A tryptophan on one of the target's helices was the most distinctive residue of this site, offering a broad ring for a binder to pack against. The target was a DUF4258 domain-containing protein from Paenibacillaceae, and the binder a helical minibinder of 64 residues. Nothing was tested at the bench: all structures and effects on binding are model predictions.

Target sequence: MEKTLFLKKVEEALDQQTLQMTEWASHAFWKAGFTTEHLRQLLLHPRKMTEDQEDGCEASYIIFGEKTKKAKVCISGGQVILVWLEYNKVPFIM

Starting binder: MSEKKKLYVLYLFARIVQAVQEGNHEEVRKLFSEFDRAVEGDEELREFFRKFFNILFFLALRNQ

Predicted complex (target, then binder):
């Protein structure tokens, strides 16, 4: 799946409140005190994206944000899933 | 004993909801750390609140 289409599907999932999170992603989100706006900025305004393979997924990307923030997102069965979220510091909007 | 723990965890979750509504990110992080410690080793209690955290996430998305 091409990057532009992938990001459009991610944006649709955020706008329709259908974005799912794994237990790992959810834990990382709340532990860092992430806001939904921080997550939106990370996922929709990446510095770069690299395609990654994930069994059972139509598409999977690692999305790199500002500083050390990054996330893995996949689409499986039409469902957009935040697989994991990584960071080294308490997140702030830059 | 178990009942007191459940009430404390519920209190922590209510405080997290309030902090999210106020946009107090530091308080959310601190309270979630307390929540995480309080449910440590209690998979059933942690699983029970997973749904509520998902609902809170979607509500926060809606307010964006």
């Amino acid at each position: 799946m091409e990057k532009t289409l992938f990001l459009k599907k991610v944006e649709e999932a955020l706008d329709q409140q259908t974005l799912q999170m794994t237990e790992w992603a959810s834990h990382a989100f709340w532990k860092a005190g992430f806001t939904t706006e921080h997550l939106r900025q990370l996922l929709l305004h990446p510095r770069k994206m690299t395609e990654d393979q994930e069994d059972g997924c139509e598409a999977s990307y690692i999305i790199f944000g500002e500083k050390t923030k990054k996330a893995k997102v996949c689409i499986s069965g039409g469902q957009v899933i935040l697989v994991w979220l990584e960071y080294n510091k308490v997140p702030f909007i830059m | 004993m178990s009942e007191k723990k459940k009430l404390y965890v519920l209190y922590l979750f209510a405080r997290i909801v309030q902090a999210v509504q106020e946009g107090n990110h530091e308080e959310v992080r601190k309270l979630f750390s307390e929540f995480d410690r309080a449910v440590e080793g209690d998979e059933e209690l942690r699983e029970f609140f997973r749904k509520f955290f998902n609902i809170l996430f979607f509500l926060a998305l809606r307010n964006q």

At the start, binder residues V20, V28, F32, F53 and L56 gathered around that tryptophan, W30. The binder's third helix also ran past the target loop bearing Q17 and L19 and reached target T36. Each step below was compared with the reference, meaning the best design up to that point, and all substitutions were in the binder.

## Step 1: F32M, L56E, F57M

The F32M, L56E, F57M variant was predicted to bind far less tightly than the reference. F32 had packed against target H27, W30 and K31, L56 against W30, and F57 among L19, M21, F29, T36 and L39. The variant had no reliable bound structure. Losing aromatic rings and putting a charge beside W30 could each have hurt, but their effects could not be separated.

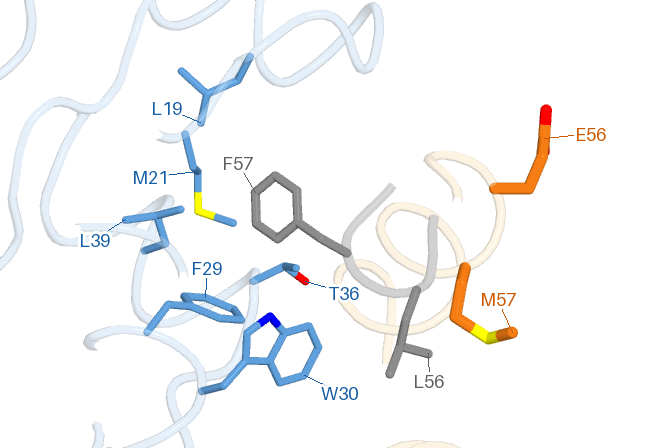
F57M and L56E laid onto the earlier pose near target M21, F29 and W30, with old side chains gray, new ones orange and target residues blue. In every panel, a dashed line is a polar contact in that particular model; the text counts only contacts that most of the models share.

## Step 2: H25F, F32Y, L61Y

Together, H25F, F32Y and L61Y brought a large loss in predicted binding. H25 had rested on target T35, F32 on the helix bearing W30, and L61 on Q17 and T36. All the replacements were bulkier, so crowding was plausible, but without a trustworthy pose no single one could be blamed.

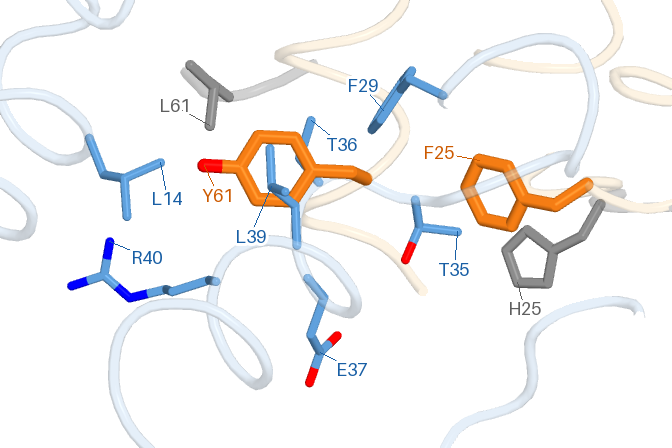
L61Y and H25F laid onto the earlier pose, with target L14, T35, T36 and R40.

## Step 3: N54Q

With N54Q introduced, modelled binding improved. The asparagine, on the third helix, had only grazed target S26, whereas the glutamine lightly touched L19, Q20 and M21. Its extra methylene probably brought the amide within reach of that loop, although such faint contacts were a thin explanation. N54Q was carried forward.

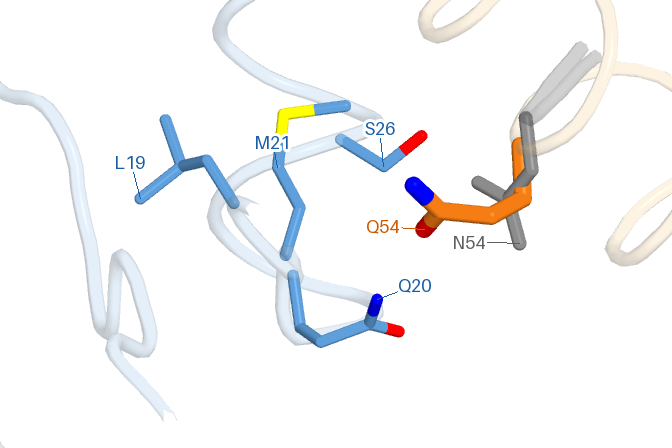
N54Q with target L19, Q20, M21 and S26.

## Step 4: F57Y

Taken alone, F57Y was expected to bind much more weakly than the reference. F57 had sat in a largely hydrophobic pocket formed by target L19, M21, F29, T36 and L39, and the tyrosine variant could not be placed with confidence. Tyrosine adds only a hydroxyl, but the pocket may have offered it neither room nor a hydrogen-bond partner.

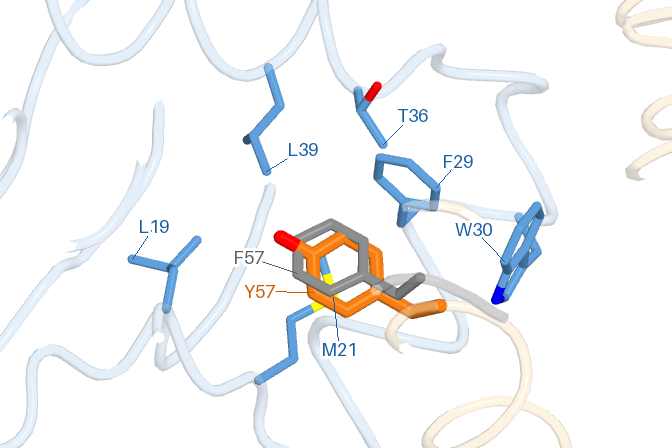
F57Y with target L19, M21, F29, T36 and L39.

## Step 5: H25T

Introducing H25T produced no real shift in predicted binding. Histidine and threonine both packed against target T35 from the binder's second helix, which suggested that this contact did not need a ring. The reference kept H25.

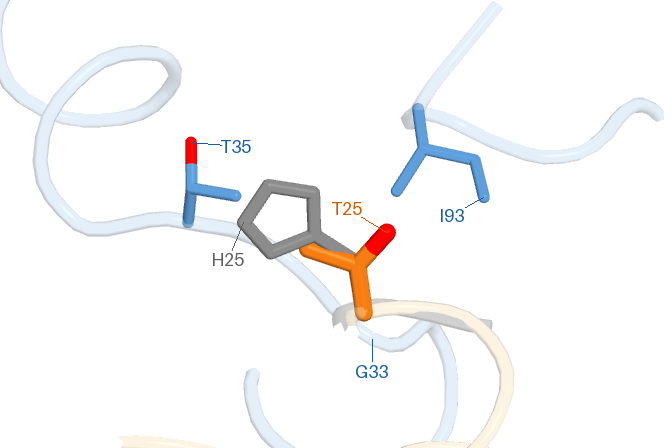
H25T with target G33, T35 and I93.

## Step 6: N24D, R29K, F53L

With N24D, R29K and F53L, the computed interaction was badly undermined. Loop position 24 made no lasting target contact in either form, K29 lay on target A32 as R29 had, and L53 still met W30. Binder R46 even gained a salt bridge to target E23, while Q54 packed on Q20 and hydrogen-bonded to the M21 backbone. The contacts did not explain the loss; a poorer fit of leucine against W30 was one possibility.

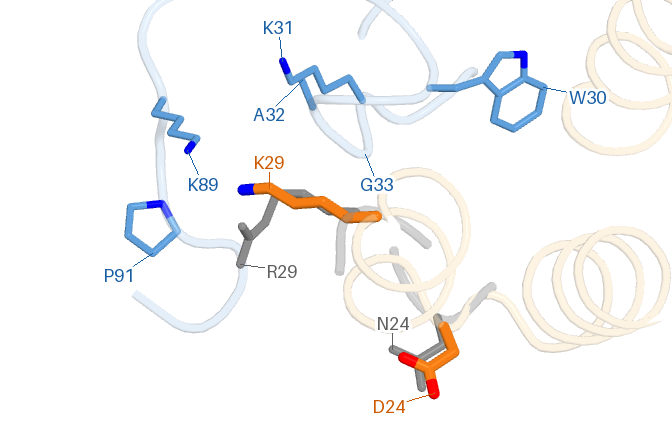
R29K and N24D with target W30, K31, A32 and G33.

## Step 7: L61M

The L61M variant was predicted to bind far less tightly than the reference. Near the end of the third helix, L61 had packed against target L14, Q17 and T36. Methionine kept L14 and T36 but lost Q17. Both residues are hydrophobic, so the likely difference was shape, with branched leucine filling this spot better than a flexible, unbranched chain.

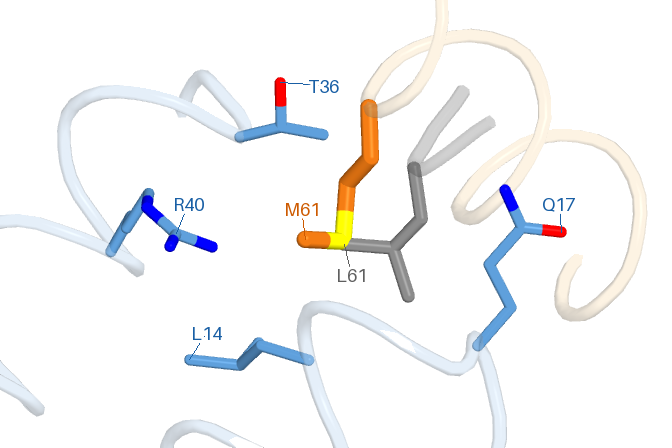
L61M with target L14, Q17, T36 and R40.

## Step 8: F32R

The modelled consequence of F32R was a large loss in binding. Arginine still reached target W30 and K31 but gave up the packing on H27, and a new hydrogen bond from binder Q54 to the M21 backbone did not compensate. A flat ring probably suited this surface better, and a positive charge beside target K31 may have added to the cost.

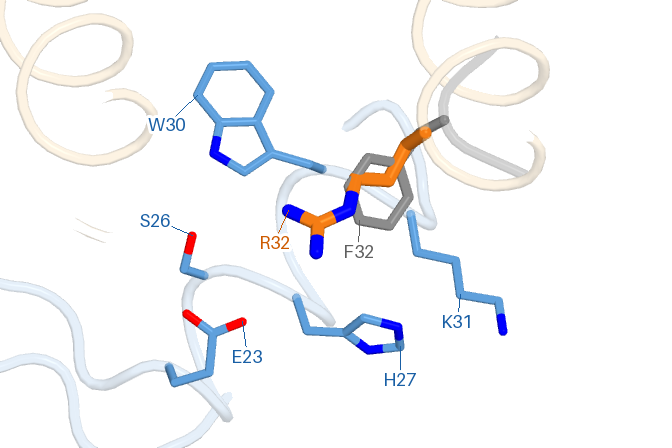
F32R with target H27, W30 and K31.

## Step 9: F53V

Once F53V was introduced, predicted binding weakened sharply. F53 had packed on target W30 from the third helix, and the valine variant gave no dependable complex. Valine is much shorter and less favorable in a helix. Along with the leucine in step 6, this suggested that position 53 needed a large aromatic face against the tryptophan.

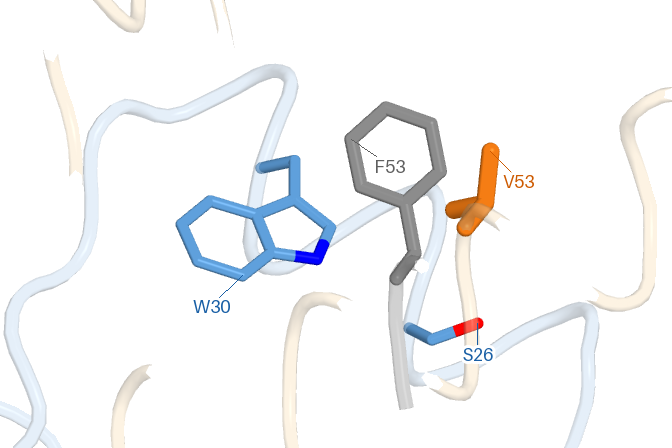
F53V with target S26 and W30.

## Step 10: V28Q

On its own, V28Q was expected to bind less tightly than the reference. Glutamine still touched target W30 from the second helix, as valine had. The decline probably reflected the kind of contact, with a longer polar side chain replacing a compact hydrophobic one beside the ring.

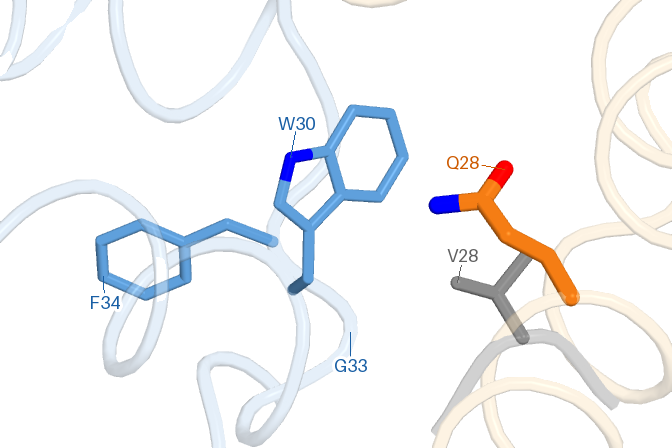
V28Q with target W30, G33 and F34.

## Step 11: V28L, R29I, Q54N

Combining V28L, R29I and Q54N gave a steep decline in computed binding. V28 had packed on target W30 and R29 on A32, while Q54 had skimmed the L19 to M21 loop. No convincing pose emerged. Q54N undid the gain of step 3, and leucine may have crowded W30, but the share of each substitution remained unknown.

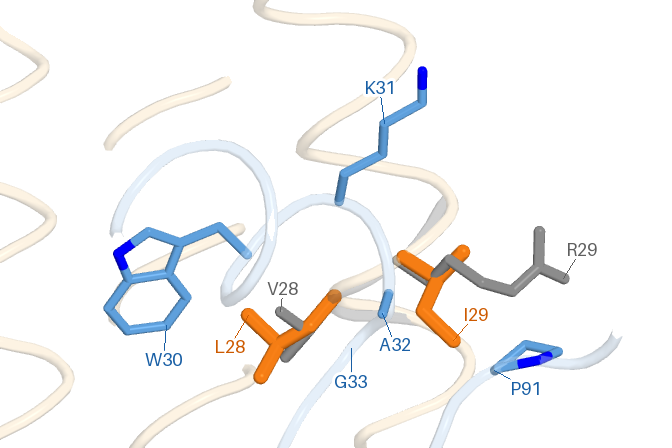
R29I and V28L laid onto the earlier pose, with target W30, A32 and G33.

## Step 12: R62A

Due to R62A, the predicted interaction was reinforced. Alanine still packed on target Q17, so the long charged side chain was unnecessary for that contact. Elsewhere, binder R29 gained packing on target G33, and Q54 formed a hydrogen bond to the M21 backbone. The smaller, helix-favoring residue may have let the binder settle more snugly. R62A joined N54Q in the reference.

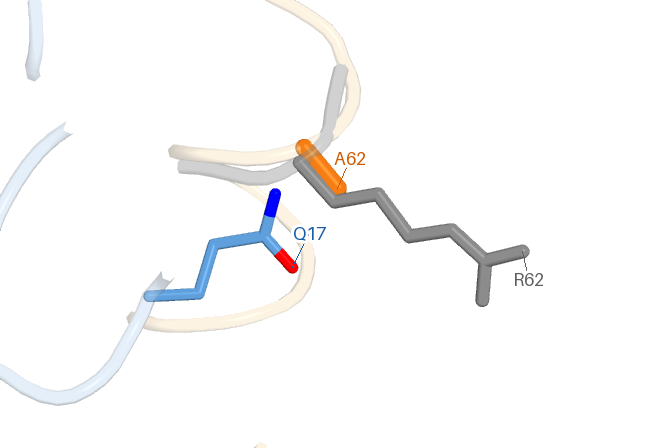
R62A with target Q17.

## Step 13: Q54E, F57I, A60R

The Q54E, F57I, A60R variant was predicted to bind far more weakly than the reference. By now Q54 hydrogen-bonded to the backbone of target L19 and M21, F57 occupied its pocket, and A60 just brushed T36. The variant's position on the target was uncertain. Glutamate lacks glutamine's side-chain hydrogen-bond donor, isoleucine is smaller than phenylalanine, and arginine needs far more room than alanine; any of these could have contributed.

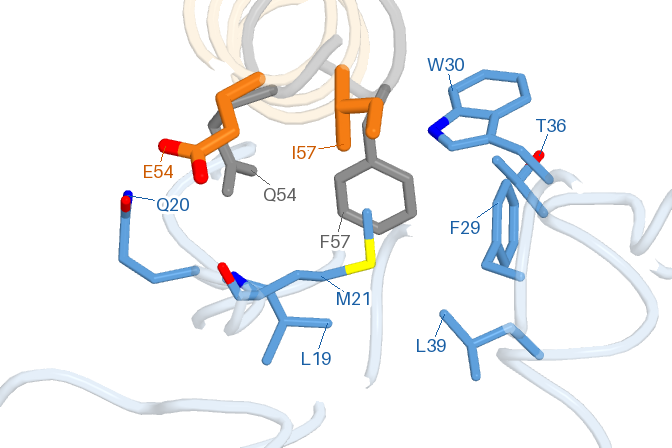
F57I and Q54E laid onto the earlier pose, with target L19, Q20, M21 and F29.

## Step 14: R46Y, L61F, A62T

For R46Y, L61F and A62T, the result was a large loss in modelled binding. R46 had made only glancing contact with target E23, L61 had fitted against L14, Q17 and T36, and A62 had rested on Q17. No reliable complex was obtained. Trouble at position 61 would agree with step 7, though this combination could not establish it.

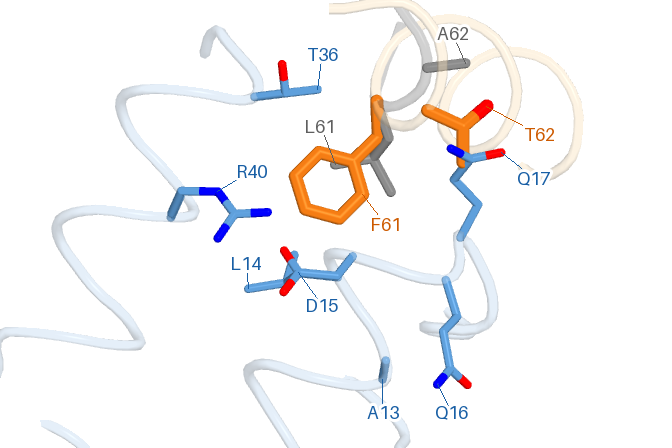
L61F and A62T laid onto the earlier pose, with target L14, Q17 and T36.

## Step 15: F57L

When F57L was introduced, predicted binding weakened. Leucine held on to target M21 and F29 but no longer reached L19, T36 or L39. It apparently matched the pocket's hydrophobic character without filling it. The penalty was milder than for tyrosine in step 4, so a partly empty pocket may have been easier to tolerate than an added hydroxyl.

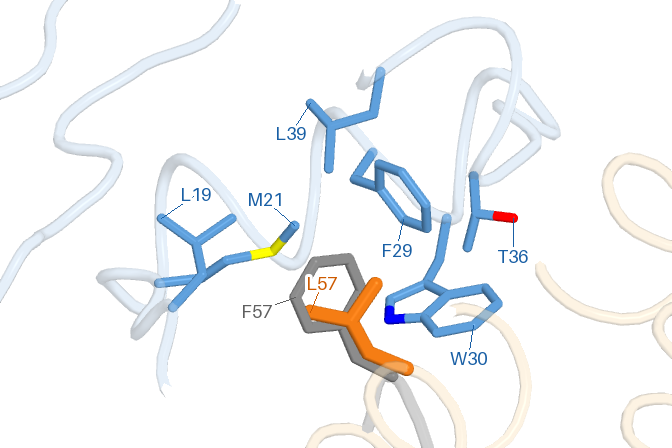
F57L with target L19, M21, F29, T36 and L39.

## Step 16: R50K, L56F, L61T

Taken together, R50K, L56F and L61T were expected to bind much less tightly than the reference. R50 had formed a salt bridge with target E23, L56 had packed on W30, and L61 on L14, Q17 and T36. The new contacts were unknown because the pose was unreliable. Lysine preserved the charge, but extra bulk at 56 and a small polar residue at 61 were both plausible liabilities.

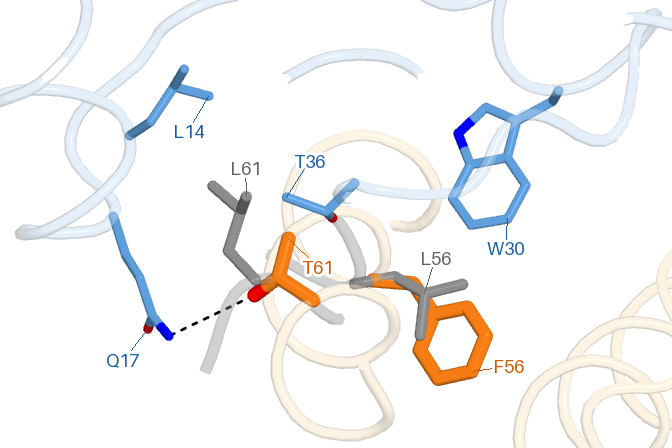
L61T and L56F with target L14, Q17, W30 and T36.

## Step 17: L56M

Introducing L56M led to a decline in computed binding. Methionine still packed on target W30, but binder R29 lost its contact with G33, and Q54 lost its hydrogen bonds to the L19 and M21 backbone. Leucine's shape may have helped to seat the binder so that those more distant contacts could form.

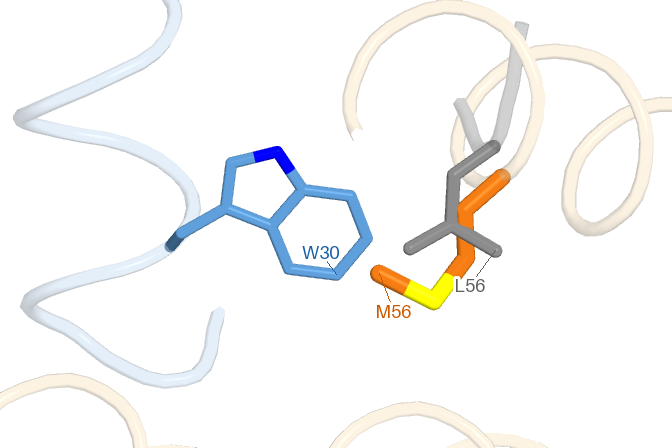
L56M with target W30.

## Step 18: R29K, F32Y, F58N

With R29K, F32Y and F58N, the predicted interaction was strengthened, and all three were kept. Y32 retained the packing on target H27, W30 and K31 and added a hydrogen bond to H27, while binder D36 lost its own bond to that histidine. K29 kept target A32 but let go of G33 and P91, and N58 kept Q17 but left T18 and L19.

The tyrosine's hydrogen bond was an appealing explanation, but no substitution here was tested alone. R29K and F32Y had each appeared in a much weaker combination, in steps 6 and 2, which shows how little a group's result can say about one member.

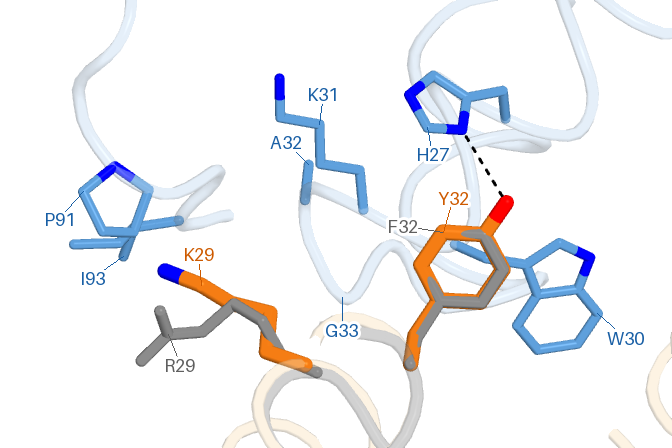
R29K and F32Y with target H27, W30, K31 and A32.

## The best design and what the predictions favor

The best design came from step 18 and carried R29K, F32Y, N54Q, F58N and R62A. It had a confidently modelled interface and was predicted to bind far better than the starting binder.

Final binder: MSEKKKLYVLYLFARIVQAVQEGNHEEVKKLYSEFDRAVEGDEELREFFRKFFQILFNLALANQ

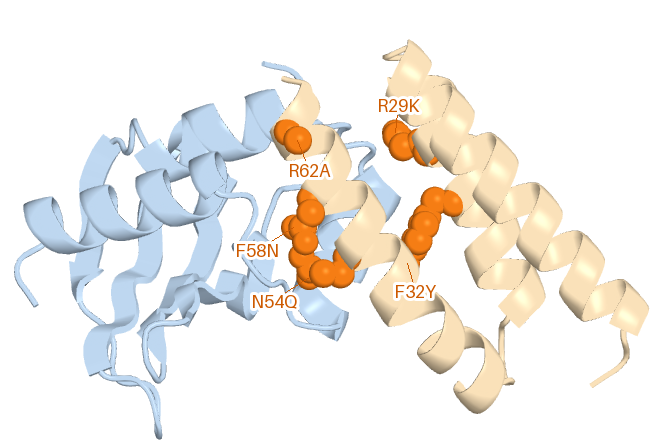
The final complex, with the target pale blue, the binder pale orange and the side chains that differ from the start as orange spheres.

The predictions favor a closely fitted hydrophobic surround for target W30: compact valine at binder position 28, phenylalanine at 53, leucine at 56 and an aromatic ring at 32, where tyrosine can also hydrogen-bond to target H27. Binder V20 joins that cluster but was never varied. The pocket around target M21 and F29 is best served by F57, and the patch of L14, Q17 and T36 by L61.

Around this core, the predictions favor glutamine at 54 to reach the target's loop backbone, and alanine over arginine at 62. Position 25 accepts histidine or threonine. The salt bridge from binder R50 to target E23 persisted, though its value was never isolated.

The changes to avoid are polar or charged replacements for V28 or the ring at 32, a hydroxyl at 57, smaller side chains at 53 or 57, and methionine in place of leucine at 56 or 61. At these core positions, predicted binding appears to depend on shape as well as hydrophobicity.